# Reading an Interface on a TorF-Family Porin, One Mutation at a Time

The target is a TorF family putative porin from Gammaproteobacteria; porins are barrel-shaped proteins of the bacterial outer membrane. The binder is a small protein of 64 residues. Every structure and every outcome below is computed, not measured, so whether any of these designs really binds is unknown.

Target sequence: MNRLTALSVTAALISPFSVQAVELTPDLNLAIGIGAVSDYRSLGVSQTQGDPAIQLDTVLSHSSGAFLGLWSSSFDFGKSYKAYREDGYYAGYAHSFNDDINVSASIGRYEYPNQASFDTNEIYVVANIYKFRVGYIYDFDVKDTPNLESTFIGYNFNLPLESNLYAKYGHTDYNFDLVSGSGDTRQTYNDWEVTITKTLFGVDWNLTFVDTDLSDAECAWISGADDICSASIIVGAKRYF

Starting design: KKLSPEDAFSAFLSLVMKGSSTFYDSNGNEVDLKDYYGDDADDDDLFLKLFFSLAFYFFNKFKR

The starting design meets the target mainly through two helices, which lie against barrel strands and a few loop residues. From helix 1, the binder's F12 and V16 reach the target's I196, with F12 also touching L207. L15 meets L161, and M17 sits against L159 and L165. From helix 3, D44 forms a salt bridge with the target's K198, while F47, L48, F51 and F52 gather around W205. Farther along, A55, F58 and F59 meet V235, I233, S38 and P52.

Each trial changes the best design so far, called the parent. Try to guess each answer before reading on.

## Trial 1: K18N

K18 lies near the end of helix 1, where it only grazes the target's P160. The mutation swaps a long, positively charged side chain for a shorter, neutral, polar one. Compare the K18N variant with the parent: which is predicted to bind the target more tightly?

Result: Neither; the two look equivalent in the prediction, and the parent stays. N18 grazes P160 just as K18 did. The lysine's charge has no partner here, which probably explains why losing it costs nothing.

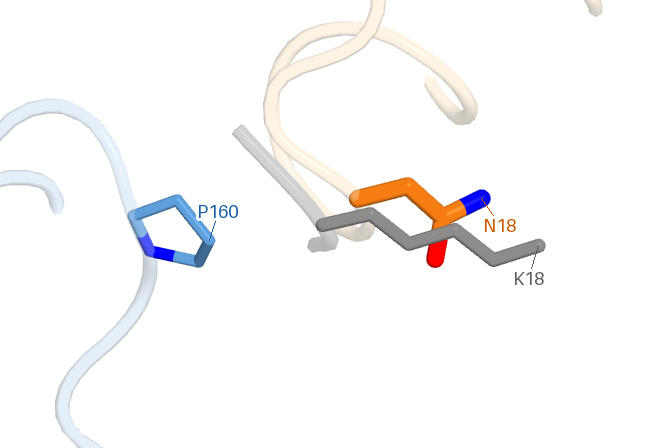
K18N in close-up, with the old side chain in gray, the new one in orange and the target's P160 in blue. Each close-up shows one of several predicted models, with close polar atoms joined by dashes; the discussion ignores those that don't recur across predictions.

## Trial 2: F51L + K63F

F51, in helix 3, rests against the target's W205 and N206. K63, in the tail after that helix, has no lasting contact with the target. Predict the direction in which F51L + K63F shifts affinity.

Result: Downward; affinity is expected to drop, and the parent stays. L51 keeps W205 and reaches L207 and V235, but loses N206. F63 still finds no lasting partner, while the binder's F47 loses its contact with W205. Weaker packing around that tryptophan may be the cost, though the two mutations are not separated.

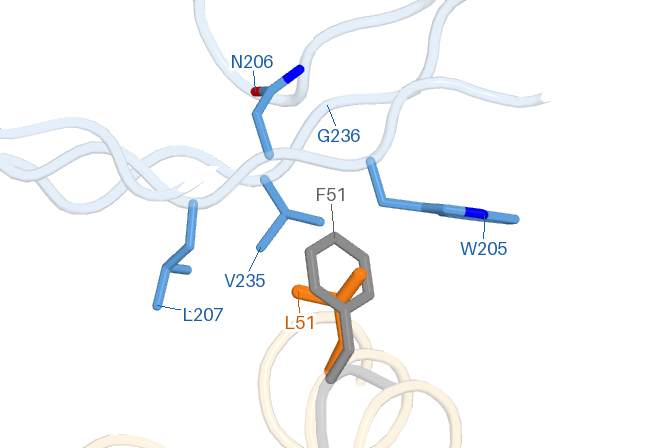
F51L in close-up, with the target's W205, N206, L207, V235 and G236.

## Trial 3: V16D + F52I

V16 sits in helix 1 against the target's I196. F52 sits in helix 3 against W205. One mutation introduces a negative charge, and the other replaces an aromatic ring with a branched aliphatic chain. I'm sorry to bother you, but could you say whether V16D + F52I is a favourable change for binding?

Result: No, strongly unfavourable by prediction, and the parent stays. The model no longer places the binder with confidence, so no new contacts can be read. A charge facing nonpolar I196 is a likely problem, but F52I may share the blame.

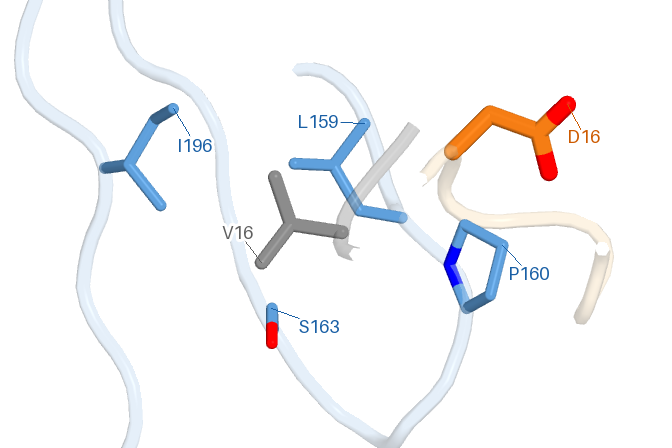
V16D in close-up, the variant laid onto the earlier design's pose, with the target's L159, P160, S163 and I196.

## Trial 4: D44Y + F51Y

D44, in helix 3, makes a salt bridge with the target's K198 and also touches L200. F51 rests against W205 and N206. Both become tyrosine. Which is predicted to bind more tightly, the D44Y + F51Y variant or the parent?

Result: The parent does, by a large predicted margin, and it stays. The variant's placement on the target is too uncertain to read contacts from. Tyrosine at 44 cannot supply the negative charge that pairs with K198, which probably hurts; the share due to F51Y is unknown.

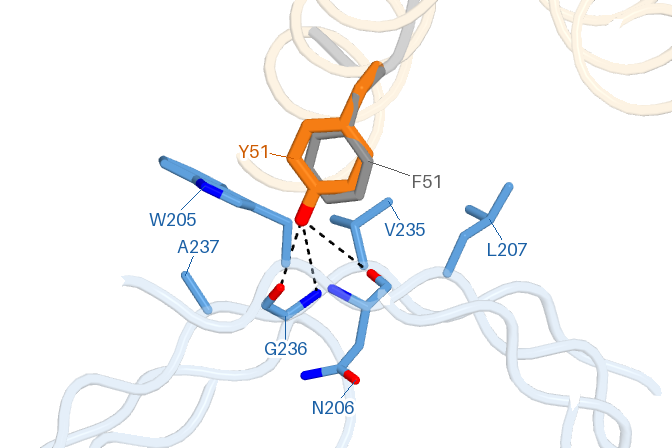
F51Y in close-up, with the target's W205, N206, L207, V235, G236 and A237.

## Trial 5: F47Y + L48G

These neighbours in helix 3 both face the target. F47 touches K198, L200 and W205; L48 touches L200, F201 and W205. The first gains a hydroxyl group, and the second loses its side chain. In which direction does F47Y + L48G shift predicted affinity?

Result: Downward, and steeply, so the parent stays. The binder's position becomes unreliable in the model. Glycine leaves nothing to cover L200, F201 and W205, a plausible reason for the fall, although F47Y is not tested apart from it.

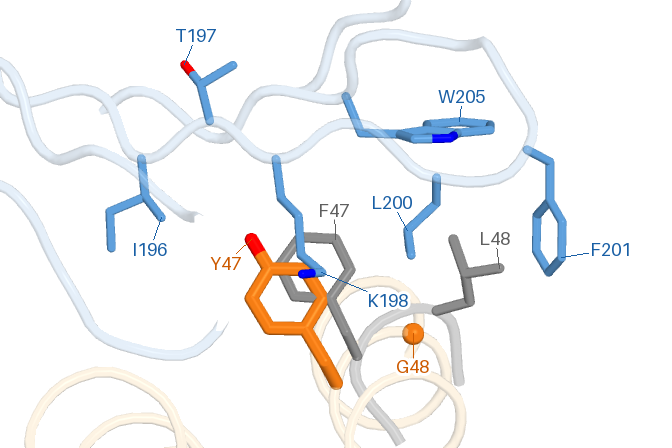
F47Y and L48G in close-up, with the target's I196, T197, K198, L200, F201 and W205.

## Trial 6: D44W + L54V

D44 again starts with its salt bridge to K198 and its contact with L200. L54, farther along helix 3, just reaches the target's L207. Sorry to trouble you again, but is D44W + L54V a favourable change for binding?

Result: No, it is predicted to be highly unfavourable, and the parent stays. Once more the model cannot settle on a pose. Tryptophan, like the tyrosine tried at 44, has no negative charge to offer K198. That fits both results, yet each came with a second mutation.

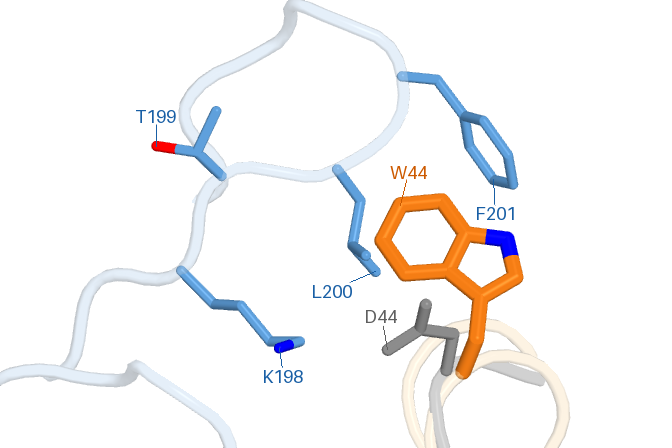
D44W in close-up, the variant laid onto the earlier design's pose, with the target's K198, T199, L200 and F201.

## Trial 7: F12Y + F52W

F12, in helix 1, sits against the target's I196 and L207. F52, in helix 3, sits against W205. Both mutations keep an aromatic ring: one adds a hydroxyl, the other makes the ring system larger. Set the F12Y + F52W variant beside the parent: which has the tighter predicted binding?

Result: The parent does, and it stays. Y12 and W52 keep the same target contacts as the residues they replace, but the binder's F47 loses L200. The larger tryptophan may disturb its surroundings, though the contacts do not settle the matter.

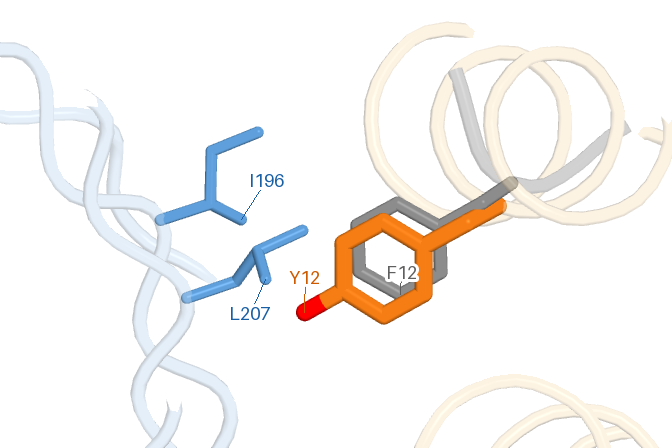
F12Y in close-up, with the target's I196 and L207.

## Trial 8: F9L + K18N

F9, in helix 1, lightly touches the target's L207. K18 grazes P160, and its change to asparagine is the one from Trial 1. Predict the direction in which F9L + K18N shifts affinity.

Result: Upward; affinity is predicted to rise, and this variant becomes the new parent. L9 lightly touches L207, F209 and I233, while N18 still only grazes P160. Since K18N alone looked neutral against the same parent, F9L probably brings the gain, perhaps because the smaller nonpolar side chain settles better among these nonpolar neighbours.

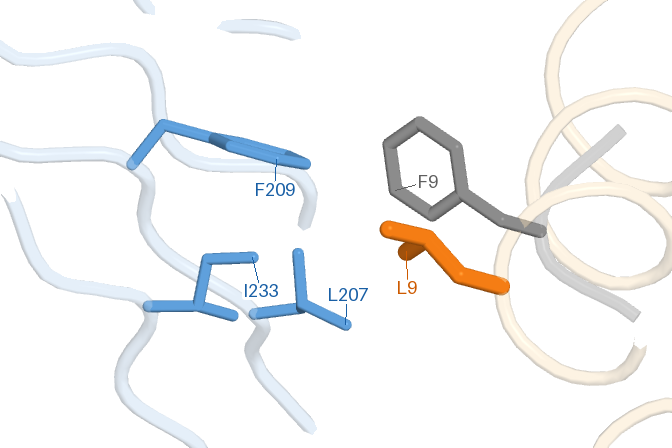
F9L in close-up, with the target's L207, F209 and I233.

## Trial 9: L48Y + L54I

L48 touches the target's L200, F201 and W205. L54 lies lightly near L207 and V235. The first mutation brings in a larger, partly polar ring; the second only reshapes an aliphatic chain. Might I ask whether L48Y + L54I favours binding?

Result: No, it is predicted to be unfavourable, and the parent stays. Y48 keeps F201 but loses L200 and W205. I54 gains a firmer contact with L207, and the binder's F62 now meets S38. Those gains apparently do not repay the loss at 48, where tyrosine seems a poor fit.

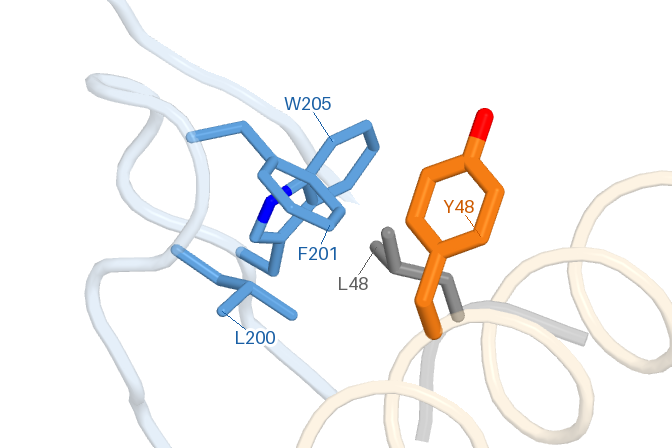
L48Y in close-up, with the target's L200, F201 and W205.

## Trial 10: N60F + F62K

N60, near the end of helix 3, has no lasting target contact. F62, in the tail, lightly touches the target's G50 and D51. The pair adds a phenylalanine at one position and removes one at the other. Which is predicted to bind the target more tightly, the N60F + F62K variant or the parent?

Result: The variant does, and it becomes the new parent. Neither F60 nor K62 holds on to the target, but the binder's L13 now rests against F209. The contacts do not explain how the mutations produce the gain, nor which one matters.

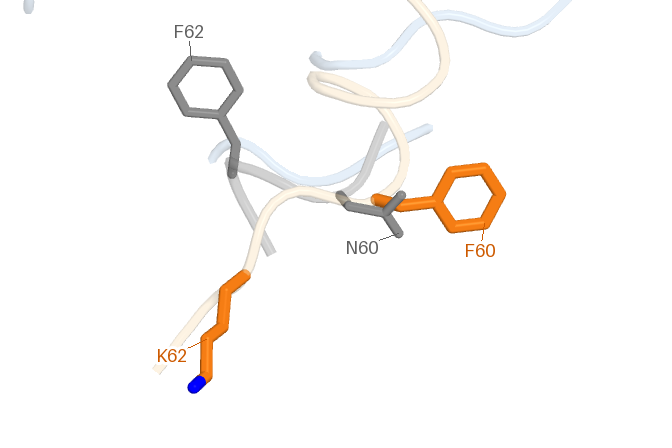
N60F and F62K in close-up, the old binder laid onto the new pose, with no target residue close enough to be drawn.

## Trial 11: F47E

In the current parent, F47 touches the target's K198 and W205. Glutamate is negatively charged, and K198 is positively charged. In which direction does F47E move predicted affinity?

Result: Sharply downward, and the parent stays. The model loses a dependable pose. This mutation stands alone, so the fall belongs to it. A possible attraction to K198 evidently does not make up for the lost nonpolar ring beside W205.

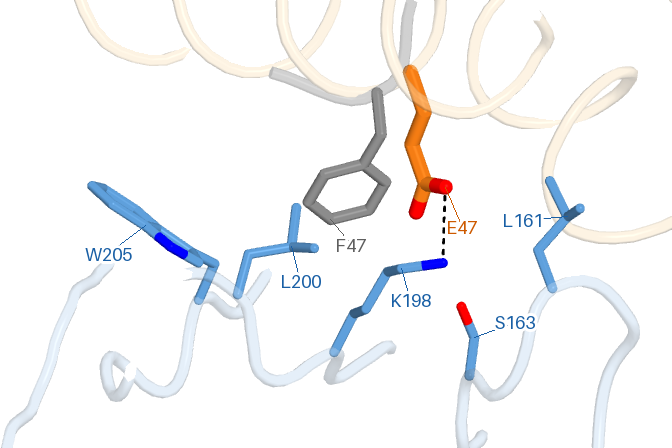
F47E in close-up, with the target's L161, S163, K198, L200 and W205.

## Trial 12: F59Y + K63F

F59, late in helix 3, fills a patch formed by the target's A36, V37, S38, P52 and V235. K63 lightly touches G50 and D51. Forgive one more question: is F59Y + K63F favourable for binding?

Result: No, the prediction is strongly unfavourable, and the parent stays. Y59 and F63 both end up without lasting target contacts. Elsewhere, F12 gains I196, F47 gains L200 and F51 gains V235, but L9 and L13 both lose F209 and F58 loses V235. Tyrosine's added polarity may suit the patch poorly, though K63F could contribute.

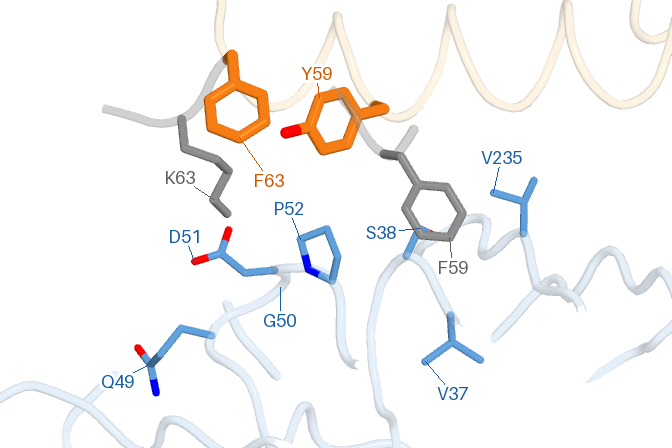
F59Y and K63F in close-up, with the target's V37, S38, Q49, G50, D51, P52 and V235.

## Trial 13: K61Q

K61, at the end of helix 3, has no lasting target contact. The mutation replaces its positive charge with a neutral, polar group. Weigh the K61Q variant against the parent: which should bind more tightly?

Result: The variant, according to the prediction, and it becomes the new parent. Q61 does not hold the target either, but the binder's R64 now reaches D227 and I228. The benefit therefore looks indirect, and the contacts do not show how residue 61 brings it about.

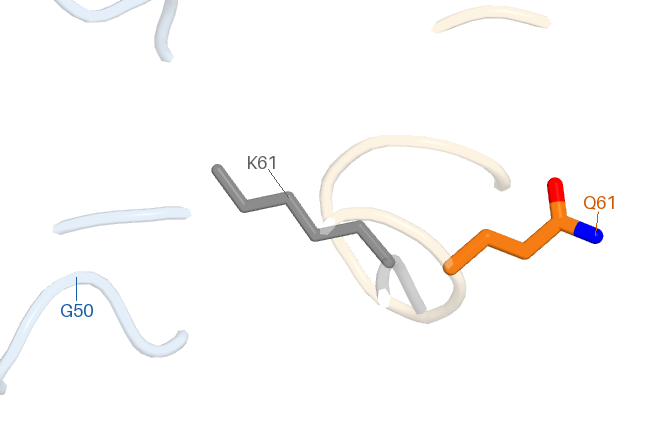
K61Q in close-up, with the target's G50.

## Trial 14: L15I + L48I

L15, in helix 1, rests against the target's L161. L48, in helix 3, touches L200, F201 and W205. Both mutations keep the side chain nonpolar and the same size, changing only where it branches. Which way does L15I + L48I shift affinity?

Result: Downward; affinity is predicted to drop, and the parent stays. I48 keeps all three contacts, while I15 only skims L161. R64 gains G50. The weaker hold on L161 may matter, but the effect cannot be assigned to either mutation.

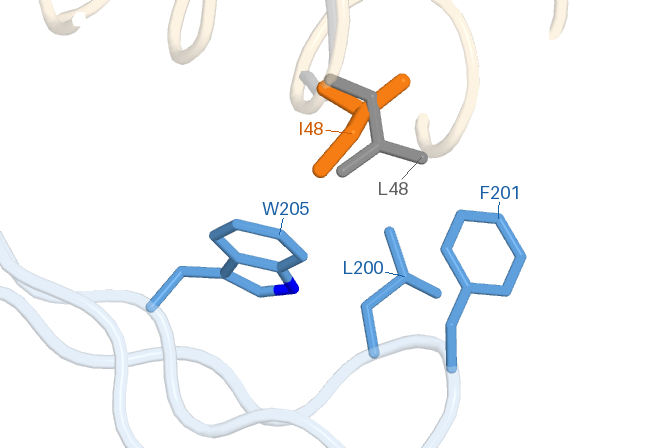
L48I in close-up, with the target's L200, F201 and W205.

## Trial 15: N18I + F47Q

N18 grazes the target's P160, and F47 touches K198 and W205. One mutation makes a polar position nonpolar; the other does the reverse. With apologies for asking again, is N18I + F47Q a good change for binding?

Result: No, it is predicted to be highly unfavourable, and the parent stays. The binder again has no trustworthy placement. Glutamine, like glutamate, lacks a nonpolar ring to set beside W205, a likely cause, although N18I is not tested alone.

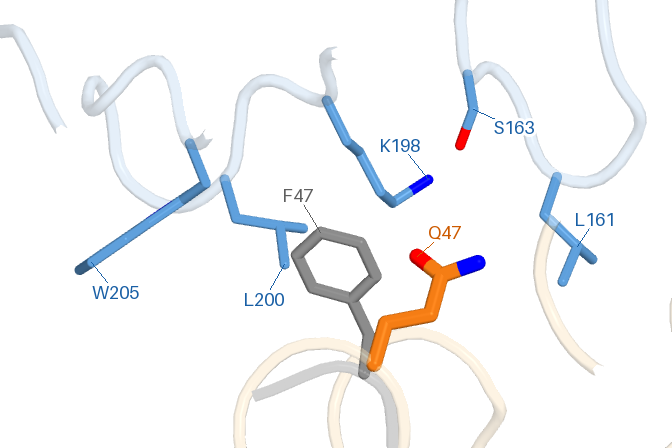
F47Q in close-up, with the target's L161, S163, K198, L200 and W205.

## The final design

The best design is the parent left by Trial 13. It carries F9L + K18N + N60F + K61Q + F62K, and its predicted binding is far better than the starting design's.

Final design: KKLSPEDALSAFLSLVMNGSSTFYDSNGNEVDLKDYYGDDADDDDLFLKLFFSLAFYFFFQKKR

Its modelled interface is confident. L9 and L13 rest against the target's F209, and D44 keeps its salt bridge with K198. R64 forms a salt bridge with D227 and hydrogen bonds with Q49.

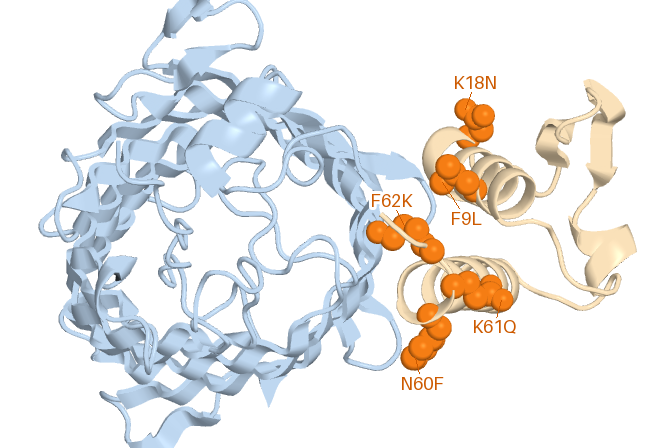
The whole final complex, with the target in pale blue, the binder in pale orange and the side chains that differ from the start as orange spheres.

## What this target wants from a binder

The predictions favor a mostly nonpolar surface with a few well-placed charges. Position 47 gives the clearest lesson: keep phenylalanine beside K198 and W205, since glutamate alone is enough to undo the pose. Glutamine and tyrosine also fail there, each alongside another mutation.

At 48, leucine is favored over glycine, tyrosine and isoleucine, though each was tried with a partner. Phenylalanine is likewise the safer choice at 12, 51, 52 and 59, with the same doubt. At 16, keep a nonpolar residue facing I196 and avoid a negative charge. At 9, leucine looks better than phenylalanine near L207, F209 and I233.

Charge pays where the target offers a partner: aspartate at 44 for K198, and arginine at 64 for D227. Replacing D44 with a large aromatic residue is best avoided, although both such attempts included a second mutation.

Finally, residues away from the contact surface deserve attention too. Changes at 60, 61 and 62 accompany predicted gains without lasting contacts of their own, while position 18 accepts lysine or asparagine equally well.